Client: The target is an archaeal GYD domain protein: MVRFVTITRWTPQTARALDERWNTVITGKAPKAVLDAFAKVKVIALEISMGNNLSVLVYEIEEKDLVEANIVGRYLKDVCTMETYPTIAFEDFLKVREALPMEKIPKPEQWTK

The starting minibinder is: HSRKRYSKEEVEEMREQAIQMLRAINRMHRQIAANGLGSPESRRAQRIIRRLTKALMELLDILVDALENQ

Folding the sequences together gives this model.
């Protein structure tokens, strides 16, 4: 699995179109190629700042699916801008640093609950 | 008519290139973690990550076009 962050921004003029397109993905009404591409994406976190027209998606993809998973981005690119960066997980960062043992660091689901 | 069609073999080479760029980026991230932010080694790794990220995203865009090549 390889990890990315995508920062998505839209405008008042494109917000409705973006919402409608994203709805087609989550409701299964998007084209099959887009649905198949999204199925390859493991969503880790999605945060949305509605008042600032911005979202942040952290996700993972298998290396073999790297190209096909990007069809989702192509489907959305006309209604928003996207900046995508490869990342490492915070747990992997700590493991490299020889800091605290990874077992003692709360898992992400424990941090929000 | 530009030469935007790639052979099946060329596409497979480009896929492998994208994977290798990403693996290199991940290795550079681990070097930054080990060497600390702001060290000379980490500043060089950051420059490499930025260049490879740009190249990777451009290559992925080309490869998506190749999948949709009619």
């Amino acid at each position: 699995m390889v990890r990315f962050v995508t920062i998505t921004r839209w405008t008042p003029q494109t917000a409705r179109a973006l919402d409608e397109r994203w709805n087609t993905v989550i409701t299964g009404k998007a084209p099959k190629a887009v649905l198949d591409a999204f199925a390859k994406v493991k969503v880790i976190a999605l945060e949305i700042s509605m008042g600032n027209n911005l979202s942040v998606l952290v996700y993972e993809i298998e290396e073999k699916d790297l190209v096909e998973a990007n069809i989702v981005g192509r489907y959305l690119k006309d209604v928003c801008t996207m900046e995508t960066y490869p990342t490492i997980a915070f747990e992997d960062f700590l493991k490299v640093r020889e800091a605290l043992p990874m077992e003692k660091i709360p898992k992400p689901e424990q941090w929000t609950k | 008519h530009s030469r935007k069609r790639y052979s099946k073999e060329e596409v497979e080479e480009m896929r492998e290139q994208a994977i290798q760029m990403l693996r290199a980026i991940n290795r550079m991230h681990r070097q930054i973690a080990a060497n600390g932010l702001g060290s000379p080694e980490s500043r060089r790794a950051q420059r490499i990550i930025r260049r490879l990220t740009k190249a990777l995203m451009e290559l992925l865009d080309i490869l998506v076009d190749a999948l949709e090549n009619q």

Consultant: All structures and outcomes discussed here are computed rather than measured.

Client: The first variant changes the binder's R to F at position 30 and V to E at position 64. R30 touches target V96, and V64 lies against target N70 and R74. What happens?

Consultant: It comes out behind in the prediction, so the starting design remains the parent sequence. F30 adds target I88 and D92, while E64 trades N70 for I71 and forms a salt bridge with R74. Binder H29 loses target T87. A charge at 64 may be costly, but the mutations aren't tested separately.

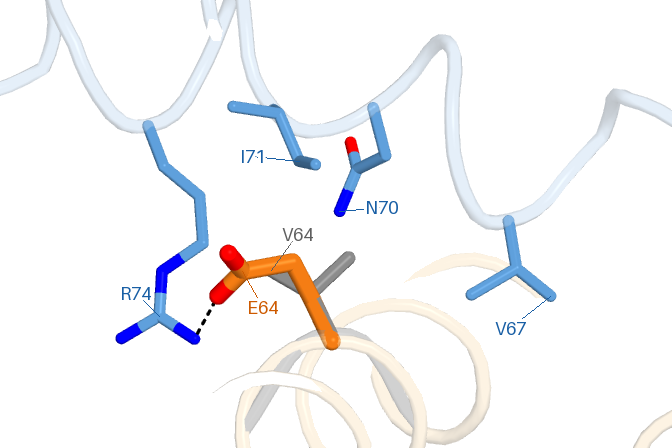
V to E at position 64 near target N70, I71 and R74, with the old side chain gray (overlaid on the new pose), the new one orange and the target blue. In every panel, a dashed line is a polar contact in that particular model; the discussion ignores those that don't recur across predictions.

Client: What about I to V at position 19 and L to R at position 60? I19 meets target E63, and L60 rests against target L66 and V67.

Consultant: Predicted binding is far weaker, and the binder cannot be placed reliably. Putting charged arginine against a hydrophobic patch is the likelier cause, though valine may contribute.

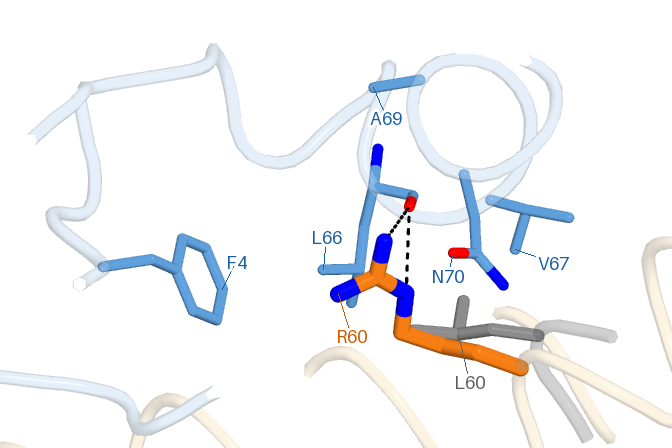
L to R at position 60, with target F4, L66, V67 and N70.

Client: Suppose we take H to Q at position 29 and T to L at position 53? H29 contacts target T87 and I88, and T53 contacts target P86.

Consultant: This variant comes out ahead in the prediction and becomes the parent sequence. Q29 hydrogen-bonds to the target backbone at P86, and L53 covers Y85 as well as P86, although binder M57 loses target T84. Either the hydrogen bond or the broader nonpolar contact could account for the gain.

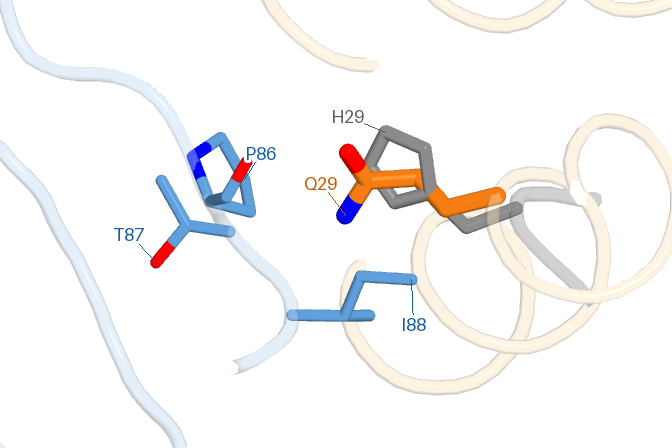
H to Q at position 29, with target P86, T87 and I88.

Client: And L to R at position 60 with L to H at position 67? Binder L60 sits on target L66 and V67, and binder L67 on target V67 and E68.

Consultant: It is predicted to bind far more weakly, with no trustworthy placement. Both variants containing R60 behave this way, which points toward the arginine without clearing the histidine.

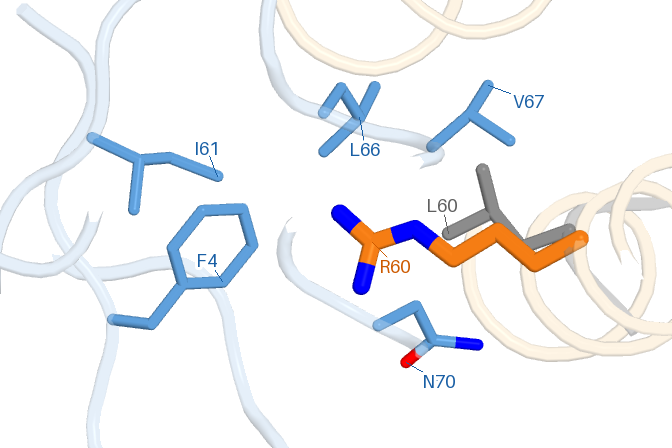
L to R at position 60, overlaid on the earlier pose, with target F4, L66, V67 and N70.

Client: How about A to L at position 18 and A to Q at position 33? A18 grazes target L66. A33 nestles against target F93 and V96, with a backbone hydrogen bond to R97.

Consultant: The pair falls far behind in the prediction, and no dependable complex emerges. Both mutations enlarge an alanine, so crowding is plausible at either site.

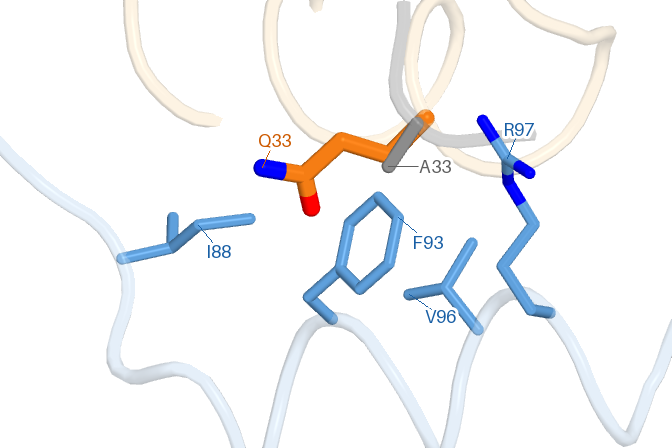
A to Q at position 33, overlaid on the earlier pose, with target F93, V96 and R97.

Client: Take L to M at position 22 and L to D at position 60. L22 lies among target V2, F4, L66 and P86, while L60 covers target L66 and V67.

Consultant: Predicted binding is much weaker. M22 loses P86, and D60 only brushes V67 and N70. Binder Q29 swaps its hydrogen bond for contact with target T87 and I88, and binder R15 and D61 also lose interactions. As with arginine, a charge at 60 probably suits this nonpolar surface poorly.

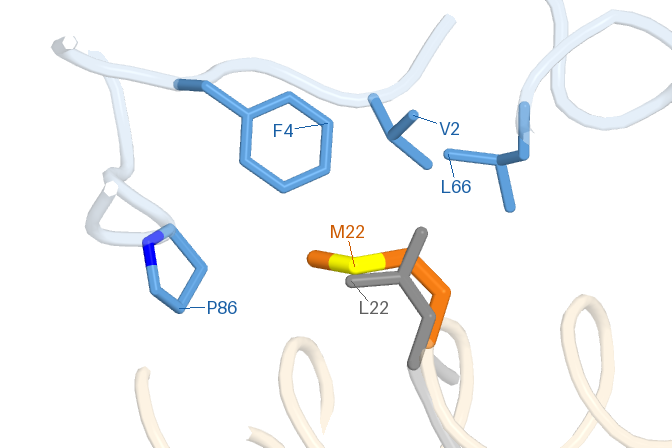
L to M at position 22, with target V2, F4, L66 and P86.

Client: What of R to K at position 23 and Q to Y at position 29? R23 forms a salt bridge with target E63, and Q29 bonds to the backbone of target P86.

Consultant: That variant lands far behind in the prediction. Yet K23 keeps the salt bridge, and Y29 keeps the hydrogen bond while pressing against P86 and T87. The contacts don't explain the drop.

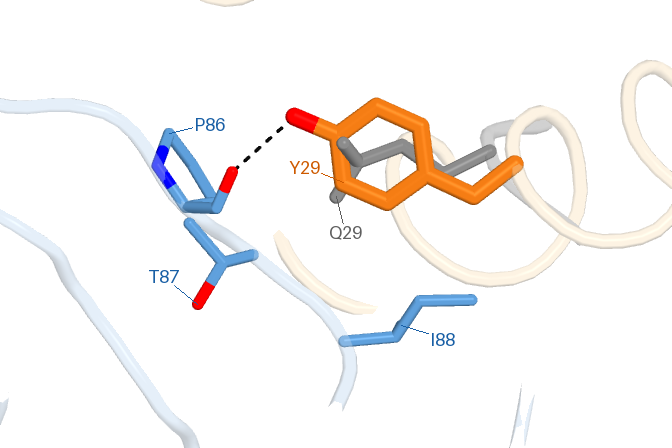
Q to Y at position 29, with target P86, T87 and I88.

Client: Consider A to L at position 45 and E to L at position 68. A45 has no consistent contact with the target, and binder E68 forms a salt bridge with target R74.

Consultant: It is predicted to bind more tightly, and both mutations enter the parent sequence. L45 still makes no lasting contact, while L68 settles against target I71. That hydrophobic contact may outweigh the lost salt bridge, since binder D61 and D65 also pair with R74. An indirect effect of L45 remains possible.

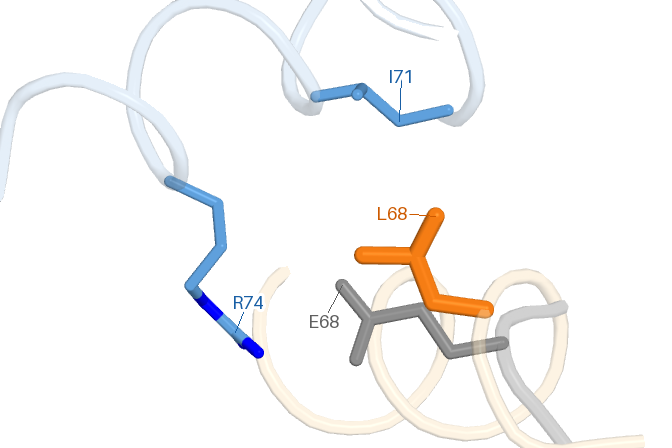
E to L at position 68, with target I71 and R74.

Client: And L to T at position 63 with L to K at position 67? Both leucines touch target V67, and L67 also meets target E68.

Consultant: Predicted binding is weaker. T63 still touches V67, but K67 only skims V67 and E68. Binder R15 loses its salt bridge to target E68, despite small contact gains elsewhere. Polar replacements probably cover V67 less well.

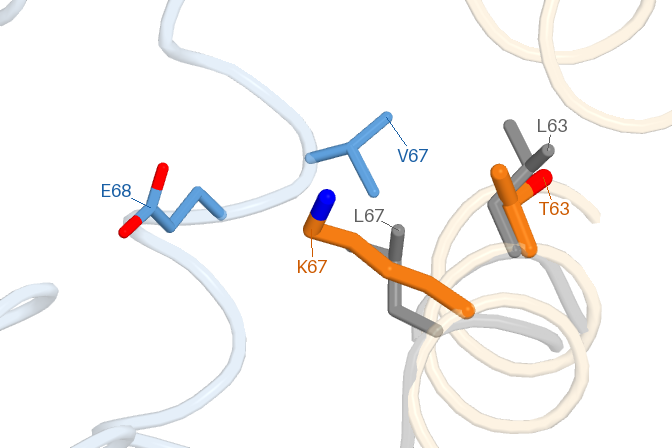
L to T at position 63 and L to K at position 67, with target V67 and E68.

Client: What about L to Y at position 22 and Q to F at position 29? L22 contacts target V2, F4, L66 and P86, and Q29 has its hydrogen bond to P86.

Consultant: This one comes out behind in the prediction. Y22 gains a hydrogen bond to the backbone of target R3 but loses L66. F29 lies along target P86, T87 and I88, but its ring cannot make glutamine's bond. Either loss could matter.

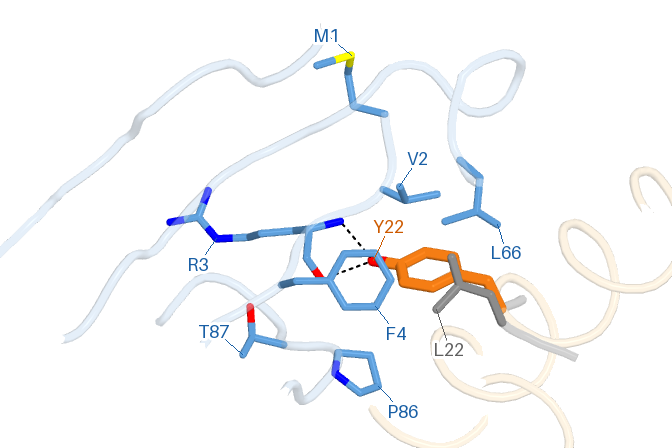
L to Y at position 22, with target V2, R3, F4, L66 and P86.

Client: Suppose it is Q to N at position 29, the residue bonded to target P86, and L to Y at position 67, which touches target V67 and E68?

Consultant: The variant is predicted to bind more weakly. N29 hardly reaches P86, probably being too short for the hydrogen bond. Y67 keeps target E68 but exchanges V67 for I71.

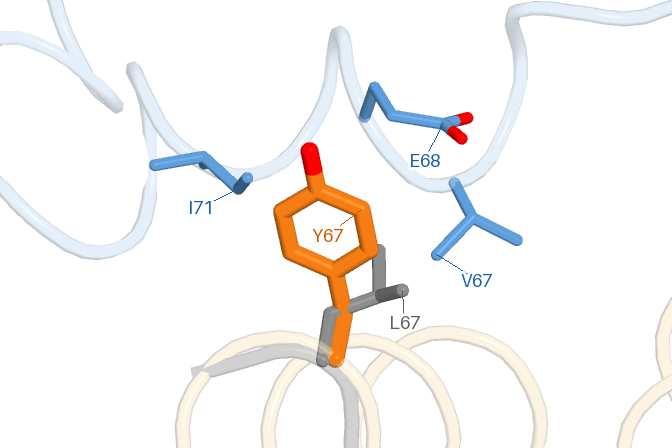
L to Y at position 67, with target V67, E68 and I71.

Client: How do L to I at position 60 and D to E at position 61 fare? L60 covers target L66 and V67. D61 has salt bridges to target R74 and K77, plus a backbone hydrogen bond with R74.

Consultant: Predicted binding is essentially unchanged, so the parent sequence stays. I60 keeps L66 and trades V67 for N70, while E61 keeps the salt bridges without the hydrogen bond. Preserving hydrophobicity and charge seems sufficient here.

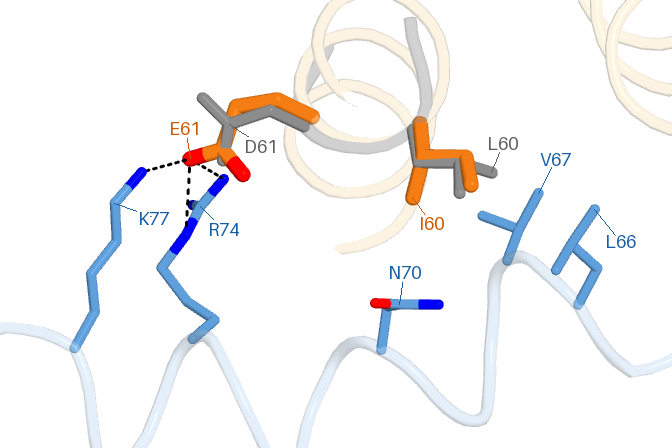
L to I at position 60 and D to E at position 61, with target L66, V67, N70, R74 and K77.

Client: And R to G at position 15 with L to M at position 60? R15 leans on target V67 and forms a salt bridge with target E68. L60 meets target L66 and V67.

Consultant: They come out behind in the prediction. M60 keeps leucine's contacts and adds N70, whereas G15 loses hold of the target. Glycine is the likelier cause, since it removes the salt bridge and tends to destabilize helices.

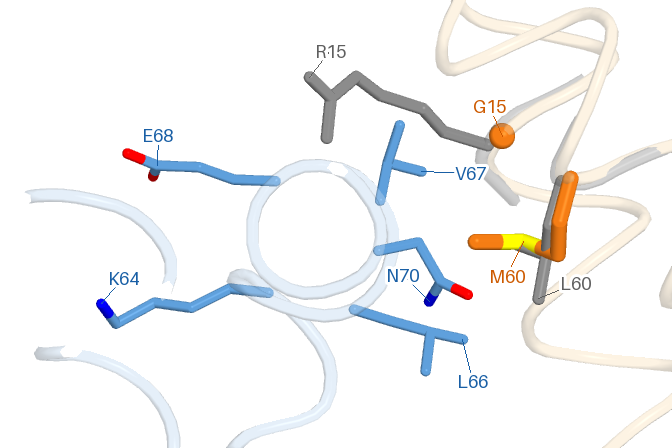
R to G at position 15 and L to M at position 60, with target L66, V67, E68 and N70.

Client: What about R to M at position 30 and M to L at position 57? In this parent sequence, R30 touches target V96 and M57 touches target T84.

Consultant: The variant comes out about level in the prediction and isn't kept. M30 adds target I88, while L57 only grazes T84. The effects may cancel, or both may be small.

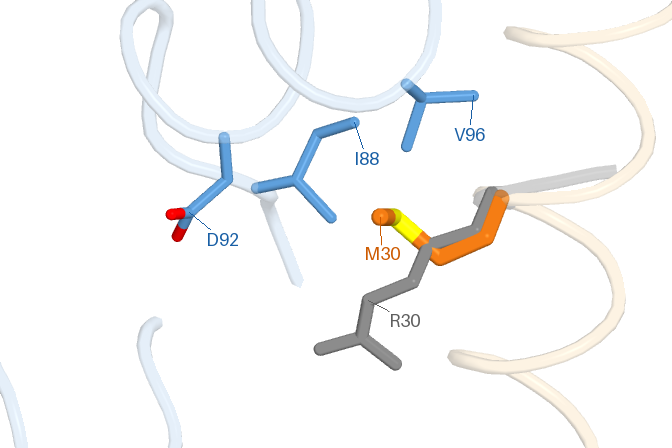
R to M at position 30, with target I88, D92 and V96.

Client: And R to Y at position 30 with M to N at position 57, from those same contacts with V96 and T84?

Consultant: Predicted binding is stronger, making this the parent sequence. Y30 spreads across target I88, D92 and V96. N57 makes no persistent contact, and binder D61 loses its salt bridge to target K77. The ring's wider coverage may help, but F30 reaches the same residues in a variant that falls behind. The difference could lie in tyrosine's hydroxyl or in the accompanying mutations.

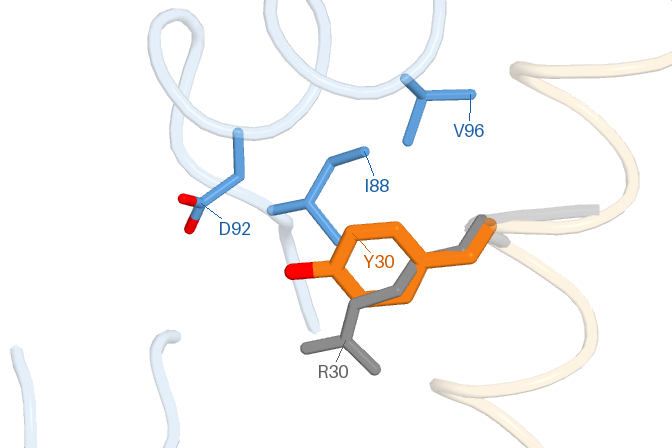
R to Y at position 30, with target I88, D92 and V96.

Client: Take R to K at position 15 and Q to L at position 29. R15 engages target V67 and E68, and Q29 bonds to target P86.

Consultant: It is predicted to bind more weakly. K15 loses the salt bridge and only brushes V67, so positive charge alone seems insufficient. L29 touches target P86, T87 and I88 but gives up the hydrogen bond.

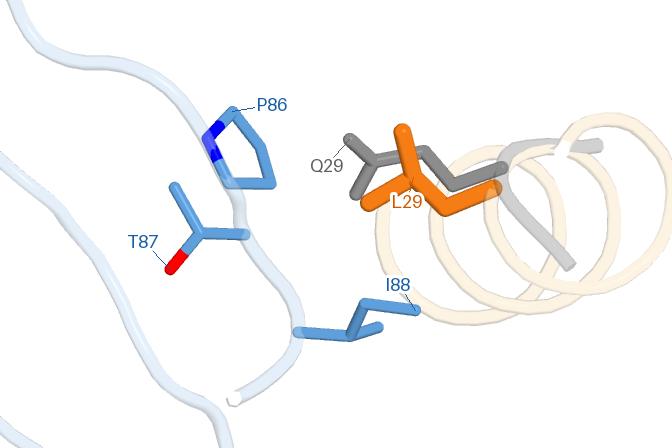
Q to L at position 29, with target P86, T87 and I88.

Client: What about Q to Y at position 29 and D to E at position 61? Q29 bonds to target P86, and D61 holds target R74 through a salt bridge and a backbone hydrogen bond.

Consultant: The pair comes out behind in the prediction. All those bonds survive, and Y29 adds contact with P86, T87 and I88, so the contacts offer no clear reason. Suspicion falls on tyrosine, since both variants containing Y29 fall behind and E61 is tolerated alongside I60.

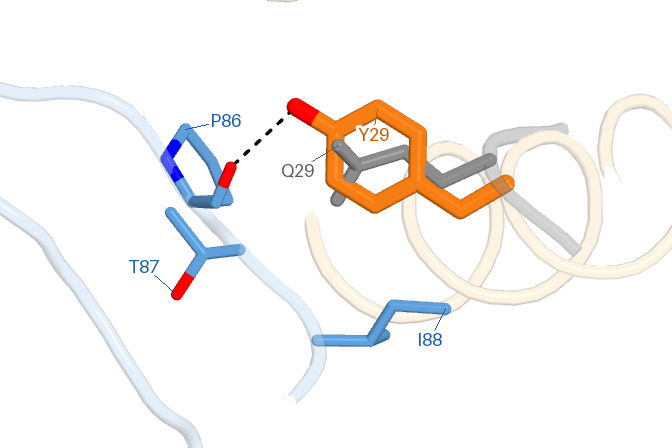
Q to Y at position 29, with target P86, T87 and I88.

Client: Which design is best overall?

Consultant: The one carrying Q29, Y30, L45, L53, N57 and L68. It is predicted to bind far more tightly than the starting design, with a confidently modelled interface: HSRKRYSKEEVEEMREQAIQMLRAINRMQYQIAANGLGSPESRRLQRIIRRLLKALNELLDILVDALLNQ

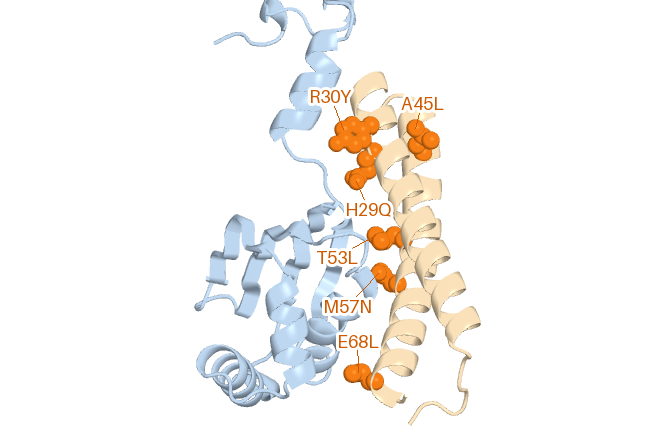
The final complex, with the target pale blue, the binder pale orange and side chains that differ from the start as orange spheres.

Client: So what does this target want from a binder?

Consultant: The predictions favor a hydrophobic center, with binder L22 among target V2, F4, L66 and P86, and leucine or isoleucine at 60 against L66. Around it, they favor binder L53 on target P86, L63 and L67 near target V67 and E68, and L68 on target I71.

On the binder's first helix, they favor glutamine at 29 bonding to the target backbone at P86, tyrosine at 30 across target I88, D92 and V96, and alanine at 33 beside target F93 and V96. Charges are favored where they find partners: binder R15 with target E68, R23 with target E63, and D61 and D65 with target R74.

The predictions argue most consistently against a charge at 60 or replacing Q29, and they also disfavor replacing R15 or L22, polar residues at 63 and 67, and enlarging A18 and A33 together. Because every mutation comes paired with another, each single-position preference is an inference.